Engineer: A tryptophan in a surface loop marks this site on our target, 5-oxoprolinase subunit A.

The target sequence is: MNPAIDLNCDMGESYGAWRMGNDEAVLQFVTSANIACGFHGGDPSTMRQTVAAALAHGVALGAHPSLPDLAGFGRRAMQITPQEAYDLVVYQVGALAGVAASQGARLHHVKAHGALYNMAAKDAALARAICQAVRDVDSDLVLYGLAGSALIDAARAIGLRAAQEVFADRTYQADGQLTPRSQPDAMITDLDQAIAQVLGMVRDGSVRTPDGQTVALQADTLCIHGDQPDALVFARGIRLALERDGIAIQAA

The starting 94-residue minibinder is: MTREEVEEEFKKAMEKLLEEMEELGINFDDDDDIEELKELLRRYFRKYGNEEDAEETIDLIEEVLESDDDATISDVLHMAARALRRVFRAKLNQ

Structure prediction before any mutation:
């Protein structure tokens, strides 16, 4: 069997006239898009335009639901119940699904944004609520979640397809968690090092920690940071290396 | 000013803000770097807006940085853009 990986990117996160990043350039490299649904970014016109652009490039459509925190870009942790999380996800996924349907398309996946993603990765009840919401909207949707997290466990427990998300520009610890950004070796800024990590994840199912340990890791989708100045250099380099090694680049 | 002139001025301000933030090379774990970021943002709000919006936006950014160690320059720029956009849009009503 040939290994495969998806390249995903958050987009459509502008609100109003000014646009952060260059969605068009990113769409040439990625295989799936996580499109903001209005709670952290993405007004309705931006949602329509982003869906159209993704379709024009053959990129899979995903909803990017958030806590209701437009001013804080969905980055502030909030106390919410599992039922409230369920309702937020149904609403936002449904909204983008409606935008996609108006253009003759269906959504492929859901990846939660910011604080909601991080909270659910560590909270089984919250993860179950999100996964149940996704399945109830459309049982064919793929849940994107942090590799090895409660989100992945919750999706599998209810028969929802899941894709484990990994990162090229972050180091990992022996327990499979991302190295906290506060530690000096948390980031990978060297392109060759980032490529080596991605190839190891895809081909060997593992990642090497900064202190030399090898940790098992399933990589189904790789996060591309399309709104940073050097992100396209990383994305291009990673894509070329995957192609050279015969690794299929396709939505999860 | 016309609507088009206000929107163009806003876009130029945000492009310049991005450039200055990148030049600072902000380390979000370094208190001195965070204070430099705050002062940069105050300068933009003083130039285009008012003191109250500046401090509200800075307080919000601080809250995000304290609650989420994954915060990035992009996150700060999204929050600043939304706040500055309100300031620039208020000029259309004057």
């Amino acid at each position: 069997m040939n290994p495969a990986i998806d390249l995903n990117c958050d987009m459509g996160e502008s609100y109003g006239a000014w646009r952060m990043g260059n969605d068009e350039a990113v769409l040439q490299f990625v295989t799936s898009a996580n499109i903001a649904c209005g709670f952290h970014g993405g007004d309705p016109s931006t949602m329509r335009q982003t869906v159209a652009a993704a379709l024009a490039h053959g990129v899979a459509l995903g909803a990017h639901p958030s806590l209701p925190d437009l001013a804080g870009f969905g980055r502030r942790a909030m106390q919410i119940t599992p039922q409230e999380a369920y309702d937020l996800v149904v609403y936002q996924v449904g909204a983008l699904a409606g935008v996609a349907a108006s253009q003759g398309a269906r959504l492929h996946h859901v990846k939660a944004h910011g604080a909601l993603y991080n909270m659910a990765a560590k909270d089984a009840a919250l993860a179950r609520a999100i996964c149940q919401a996704v399945r109830d909207v459309d049982s064919d949707l793929v849940l994107y979640g942090l590799a090895g997290s409660a989100l992945i466990d919750a999706a599998r427990a209810i028969g929802l397809r899941a894709a484990q998300e990994v990162f090229a520009d972050r180091t990992y610890q022996a327990d499979g968690q991302l190295t906290p950004r506060s530690q000096p070796d948390a980031m990978i800024t060297d392109l060759d090092q980032a490529i080596a990590q991605v190839l190891g994840m895809v081909r060997d199912g593992s990642v090497r920690t900064p202190d030399g340990q090898t940790v098992a890791l399933q990589a189904d989708t790789l996060c591309i940071h399309g709104d940073q100045p050097d992100a396209l250099v990383f994305a291009r380099g990673i894509r070329l290396a995957l192609e050279r090694d015969g690794i299929a680049i396709q939505a999860a | 000013m016309t609507r088009e002139e206000v929107e163009e001025e806003f876009k130029k301000a945000m492009e310049k803000l991005l450039e200055e933030m990148e030049e600072l090379g902000i380390n979000f774990d370094d208190d001195d770097d965070i204070e430099e970021l705050k002062e940069l943002l105050r300068r933009y709000f003083r130039k285009y807006g008012n003191e109250e919006d500046a401090e509200e936006t800075i307080d919000l950014i601080e809250e995000v940085l304290e609650s989420d160690d994954d915060a990035t320059i992009s996150d700060v720029l999204h929050m600043a853009a939304r706040a500055l956009r309100r300031v620039f849009r208020a000029k259309l009503n004057q």

Analyst: That tryptophan is the target's Trp18, and the site also includes its Arg75, Arg76, Arg170 and Arg181. All structures and outcomes here are computed, not measured. Substitutions are always in the binder, and the partners they contact belong to the target.

Engineer: The binder's Ser67, in helix 3, grazes Arg75 and Arg76. How would a version differing only by S67D compare?

Analyst: Its predicted affinity is higher, so it becomes the running best. Asp67 has no stable partner, but a negative charge may suit the nearby arginines.

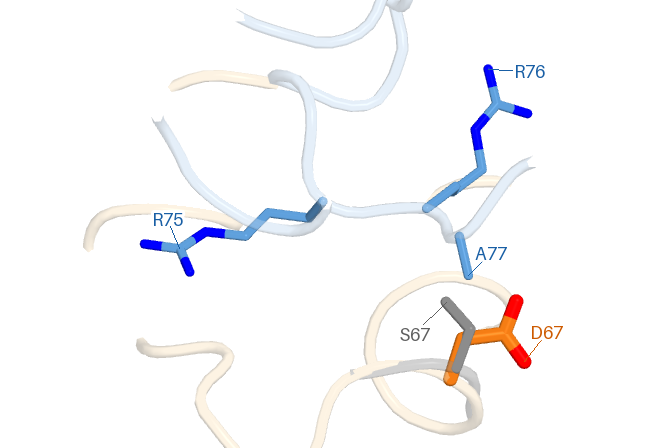
S67D beside the target's Arg75, Arg76 and Ala77, with the old side chain gray, the new one orange and target residues blue. Dashes in these pictures mark polar contacts in a single prediction; the text goes by what most predictions agree on, which may be fewer bonds.

Engineer: In helix 1, Glu7 hydrogen-bonds to Ala17's backbone and Glu22 has no lasting contact. Helix 4's Ser74 brushes Met20, Asp227 and Gln228. Is E7D+E22F+S74G expected to increase affinity?

Analyst: No, a decrease is expected, so we drop it. Asp7 rests on Ala17, Phe22 meets Pro229, and Gly74 makes little contact. Glycine may loosen the helix, though its effect isn't isolated.

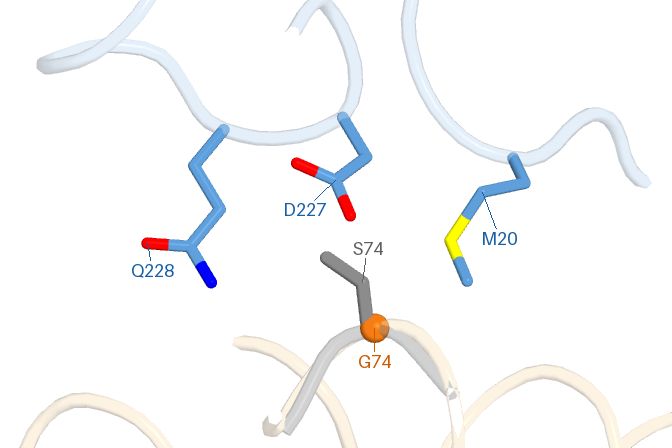
S74G near the target's Met20, Asp227 and Gln228.

Engineer: Glu15, in helix 1, skims Trp18. Does E15D cost us anything?

Analyst: Yes, predicted binding falls, and Glu15 stays. Asp15 hydrogen-bonds to Trp18, but the binder's Leu18 loses its packing there. Aspartate's weaker preference for helices may outweigh the new bond.

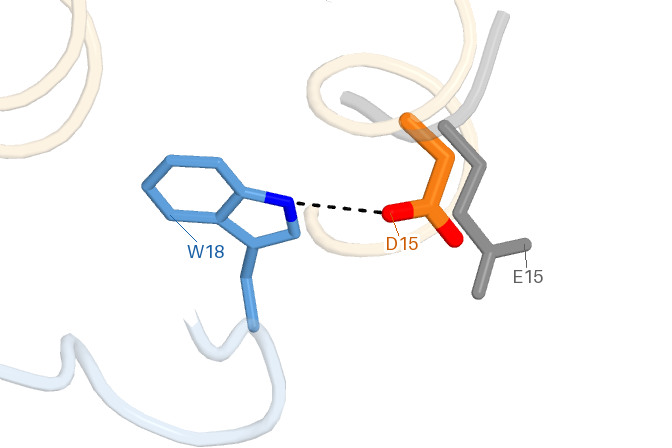
E15D beside the target's Trp18.

Engineer: Helix 1's Met14 lies against Trp18. The binder's loop residues Ala71 and Thr72 graze Arg181, with Thr72 also brushing Gln228. Good or bad: M14Y+A71Q+T72W?

Analyst: Very bad in the prediction, and discarded. The complex cannot be modelled with confidence, so crowding by three larger side chains is only a guess.

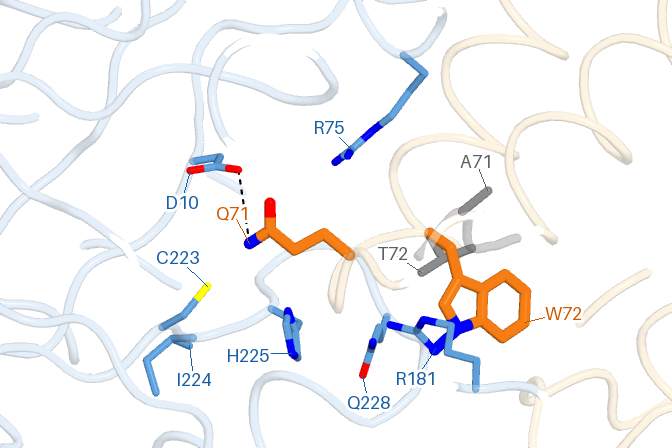
A71Q+T72W near the target's Arg75, Arg181, His225 and Gln228.

Engineer: His78, in helix 4, sits against Glu13, Tyr15, Met20 and Phe73, hydrogen-bonding to Asp227 and Glu13's backbone. How would H78F compare?

Analyst: Predicted affinity is far lower, so histidine stays. Phe78 packs extensively, reaching the target's His40 and Gly41, but its ring cannot hydrogen-bond. This pocket probably needs histidine's combination of shape and polarity.

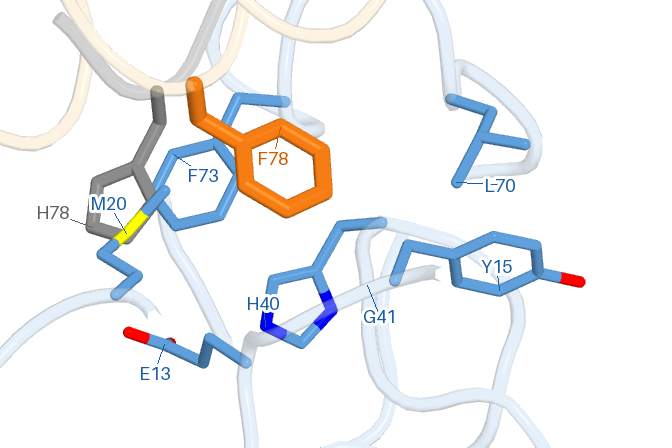
H78F among the target's Glu13, Tyr15, Met20, His40 and Phe73.

Engineer: Glu7 bonds to Ala17's backbone, helix 1's Phe10 leans on Tyr15 and Trp18, and the binder's loop residue Phe28 has no regular partner. Should E7D+F10E+F28L increase affinity?

Analyst: Yes, an increase is expected, and this becomes the running best. Asp7 packs against Ala17, Glu10 only skims Ala17 and Trp18, and Leu28 stays clear. The binder's Arg82 gains backbone hydrogen bonds to Glu13 and His40, which may help, but no single substitution can take credit.

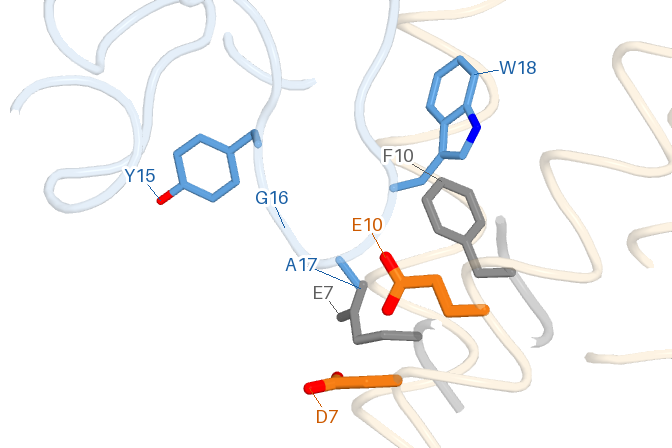
E7D+F10E along the target's Tyr15, Gly16, Ala17 and Trp18.

Engineer: Glu10 has those light contacts, and His78 nestles against Glu13, Met20 and Phe73. Helix 4's Arg82 bonds to the backbones of Glu13, His40 and Leu70, and touches Tyr15, Leu70 and Ala71. Does E10A+H78Q+R82L cost us anything?

Analyst: Yes, heavily in the prediction, so we leave it. Ala10 loses touch, and Leu82 packs on Tyr15 and Leu70 without hydrogen bonds. Gln78 bonds to Glu13's backbone and still meets Met20 and Phe73, but may be a poor replacement for the ring.

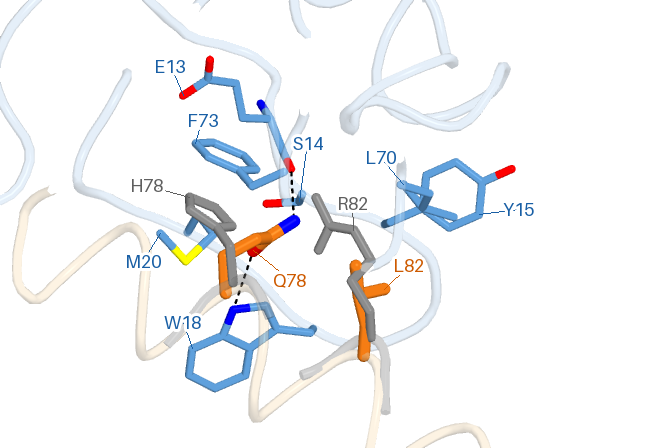
H78Q+R82L near the target's Glu13, Tyr15, Met20, Leu70 and Phe73.

Engineer: Helix 1's Lys11 brushes Ala17 and Trp18. In helix 4, Met79 covers Gly72, and Arg85 lies on Tyr15 and Gly16. Good or bad: K11V+M79I+R85H?

Analyst: Good, as modelled, and all three carry forward. Val11 packs against Ala17 and Trp18, Ile79 keeps Gly72, and His85 keeps Gly16. Closer nonpolar contact may contribute, as may losing positive charge near an arginine-rich site.

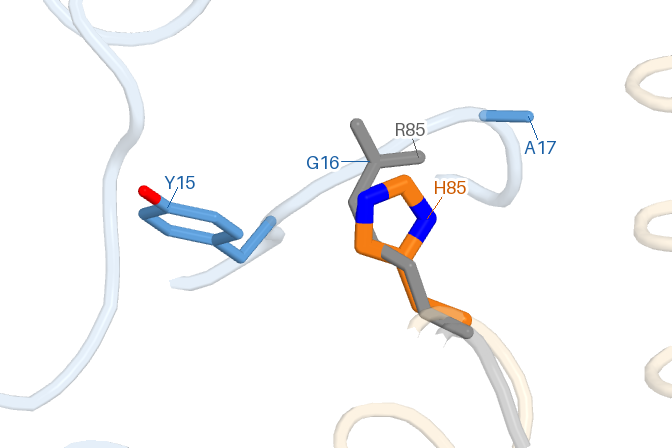
R85H beside the target's Tyr15, Gly16 and Ala17.

Engineer: Met14 still rests on Trp18. How would M14F alone compare?

Analyst: Predicted affinity is lower, so methionine stays. Phe14 also packs on Trp18, so the contacts don't explain the drop. Perhaps a flexible chain fits better than a rigid ring.

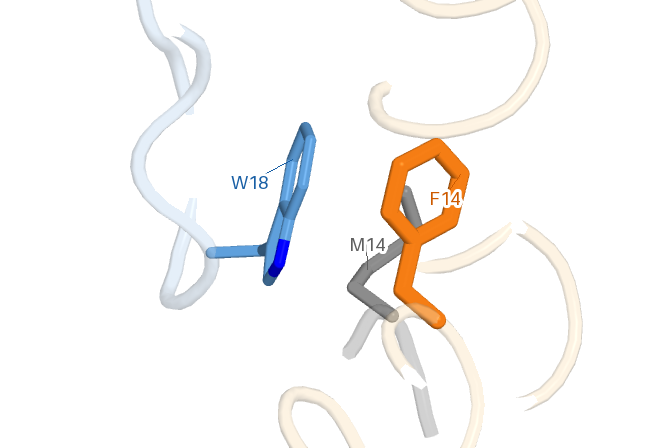
M14F against the target's Trp18.

Engineer: The binder's loop residue Asp69 just reaches Arg181. Is D69E expected to increase affinity?

Analyst: No real change is expected, and Asp69 remains. The longer Glu69 packs against Arg181 and bonds to its backbone, but ordering a flexible side chain may offset that.

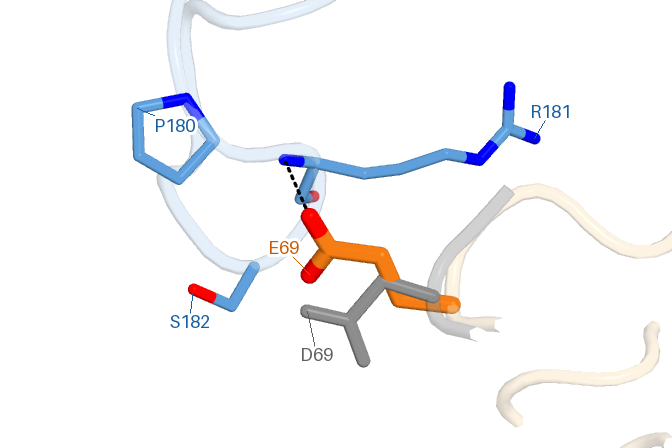
D69E near the target's Pro180, Arg181 and Ser182.

Engineer: Met14 contacts Trp18, helix 3's Glu63 forms a salt bridge with Arg76, and helix 4's Leu77 touches Trp18 and Met20. Does M14F+E63K+L77G cost us anything?

Analyst: Yes, the predicted loss is large, and we keep none of them. Phe14 touches Trp18 and Met20, Lys63 meets Arg76 without a salt bridge, and Gly77 hardly reaches Met20. The drop exceeds that of M14F alone, suggesting additional harm from charge repulsion, lost leucine packing, or both.

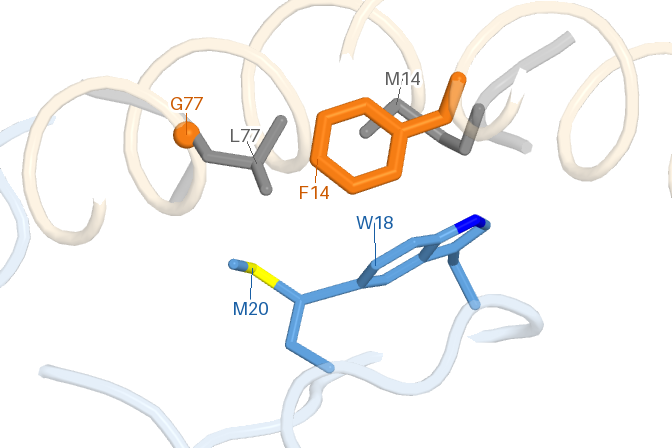
M14F+L77G beside the target's Trp18 and Met20.

Engineer: Glu10 now rests on Ala17, and Glu15 skims Trp18. Helix 4's Asp75 packs on the target's Phe73 and Arg75, forming a salt bridge with the latter. Good or bad: E10R+E15D+D75A?

Analyst: Very bad for predicted binding, so it is dropped. Arg10 only grazes Ala17 and Trp18, Asp15 loses contact, and Ala75 packs without the bridge. The binder's Val11 also leaves Ala17 and Trp18. Lost charge pairing and a disturbed helix 1 could both contribute.

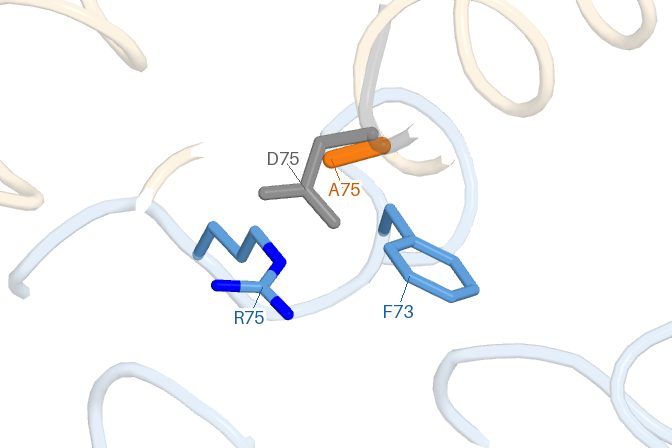
D75A beside the target's Phe73 and Arg75.

Engineer: Met14 touches Trp18, the binder's Ala71 has no persistent partner now, and Leu77 spans Trp18 and Met20. How would M14Q+A71N+L77M compare?

Analyst: Predicted affinity is lower, and the running best stands. Gln14 still meets Trp18, Asn71 brushes Arg75, and Met77 keeps only Met20. The binder's Asp68 loses its salt bridge to Arg75. That, or poorer nonpolar cover for Trp18, may be responsible.

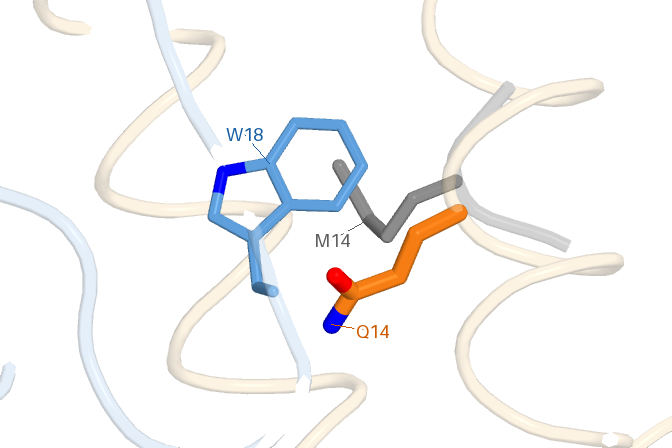
M14Q against the target's Trp18.

Engineer: Glu15 skims Trp18, and the binder's loop residue Asp70 forms a salt bridge with Arg170. Should E15N+D70T increase affinity?

Analyst: No, a decrease is expected, so neither is kept. Asn15 hydrogen-bonds to Trp18 and Thr70 to Arg75, but these probably fail to repay the lost bridge. Asparagine, like aspartate, also suits helices poorly.

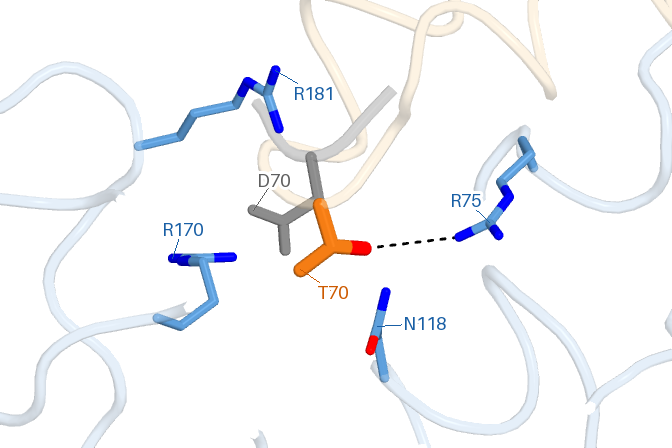
D70T near the target's Arg75, Asn118, Arg170 and Arg181.

Engineer: Helix 3's Leu60 lies against Ala71, Gly72 and Arg76. Arg82 bonds to the backbones of Glu13 and His40 and touches Tyr15 and Leu70. Does L60N+R82V cost us anything?

Analyst: No, it gains predicted binding and becomes the running best. Asn60 hydrogen-bonds to Arg76, while Val82 keeps the packing on Tyr15 and Leu70. Either could help. Arg82's bonds appear dispensable here, which casts more suspicion on H78Q in the earlier round.

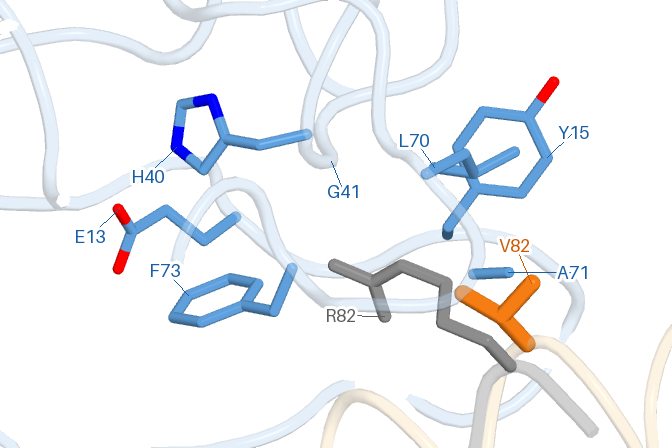
R82V near the target's Glu13, Tyr15, His40 and Leu70.

Engineer: Asp7 touches Ala17. His78 bonds to Glu13's backbone and packs on Glu13, Met20 and Phe73, while Ile79 covers Ala71 and Gly72. Good or bad: D7K+H78L+I79L?

Analyst: Predicted to be very bad, and not kept. No reliable binding arrangement emerges, so there are no contacts to interpret. Losing His78 is a plausible cause, given H78F.

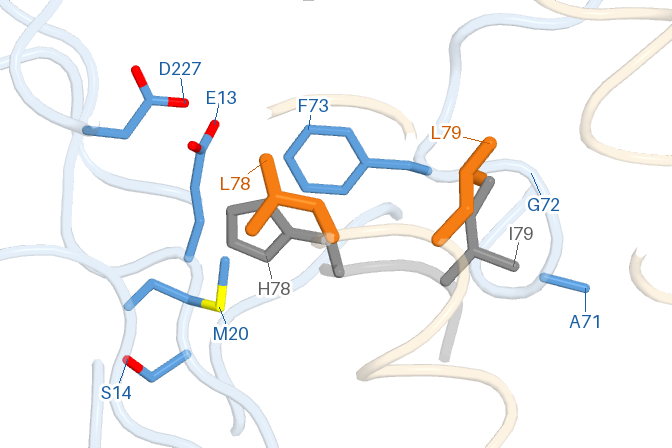
H78L+I79L near the target's Glu13, Met20, Ala71, Gly72 and Phe73.

Engineer: Asp7 touches Ala17, helix 1's Leu18 grazes Trp18, and Asp75 packs on Phe73 and pairs with Arg75. How would D7I+L18E+D75S compare?

Analyst: Predicted affinity is lower, so the running best holds. Ile7 and Glu18 only brush Ala17 and Trp18 respectively, and the binder's Val11 slips off Trp18. Ser75 hydrogen-bonds to Arg75, probably a weaker link than the salt bridge.

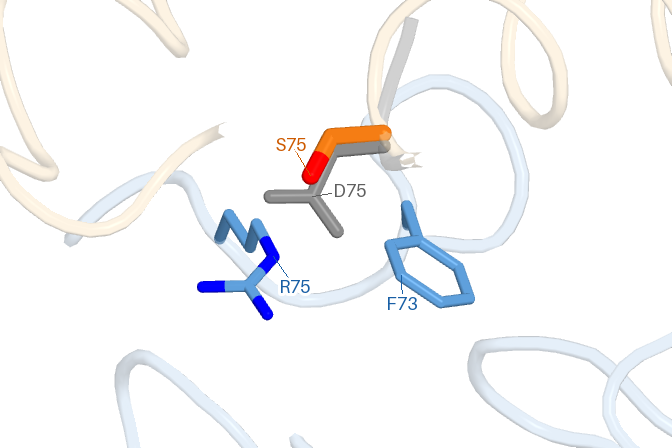
D75S beside the target's Phe73 and Arg75.

Engineer: Which design comes out best overall?

Analyst: The one carrying E7D+F10E+K11V+F28L+L60N+S67D+M79I+R82V+R85H. It is predicted to bind far better than the start, with a confidently modelled interface.

Its sequence is: MTREEVDEEEVKAMEKLLEEMEELGINLDDDDDIEELKELLRRYFRKYGNEEDAEETIDNIEEVLEDDDDATISDVLHIAAVALHRVFRAKLNQ

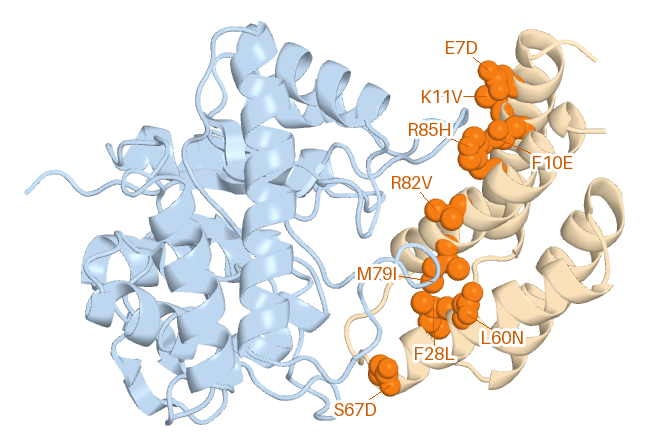
The final complex, with the target pale blue, the binder pale orange and side chains that differ from the start as orange spheres.

Engineer: What does this target want from a binder?

Analyst: The predictions favor histidine at binder position 78, against the target's Glu13, Met20 and Phe73. Every design replacing it fares far worse, though only phenylalanine is tried alone.

They also favor acids facing the target's arginines: Glu63 with Arg76, Asp68 and Asp75 with Arg75, and Asp70 with Arg170, plus Asp67 nearby. The binder's Asn60 and Ser74 add hydrogen bonds to Arg76 and Asp227.

Elsewhere, modest nonpolar side chains are preferred: Val11, Met14 and Ala81 around the target's Trp18, Leu77 on Met20, Ile79 on Ala71 and Gly72, and Val82 on Tyr15 and Leu70. Much of this evidence comes from combined substitutions, so individual roles remain inferences.

The predictions argue against aromatics at binder position 14, aspartate or asparagine at 15, glycine in helix 4, and removing the acids that pair with arginines. An extra hydrogen bond alone does not guarantee better predicted binding.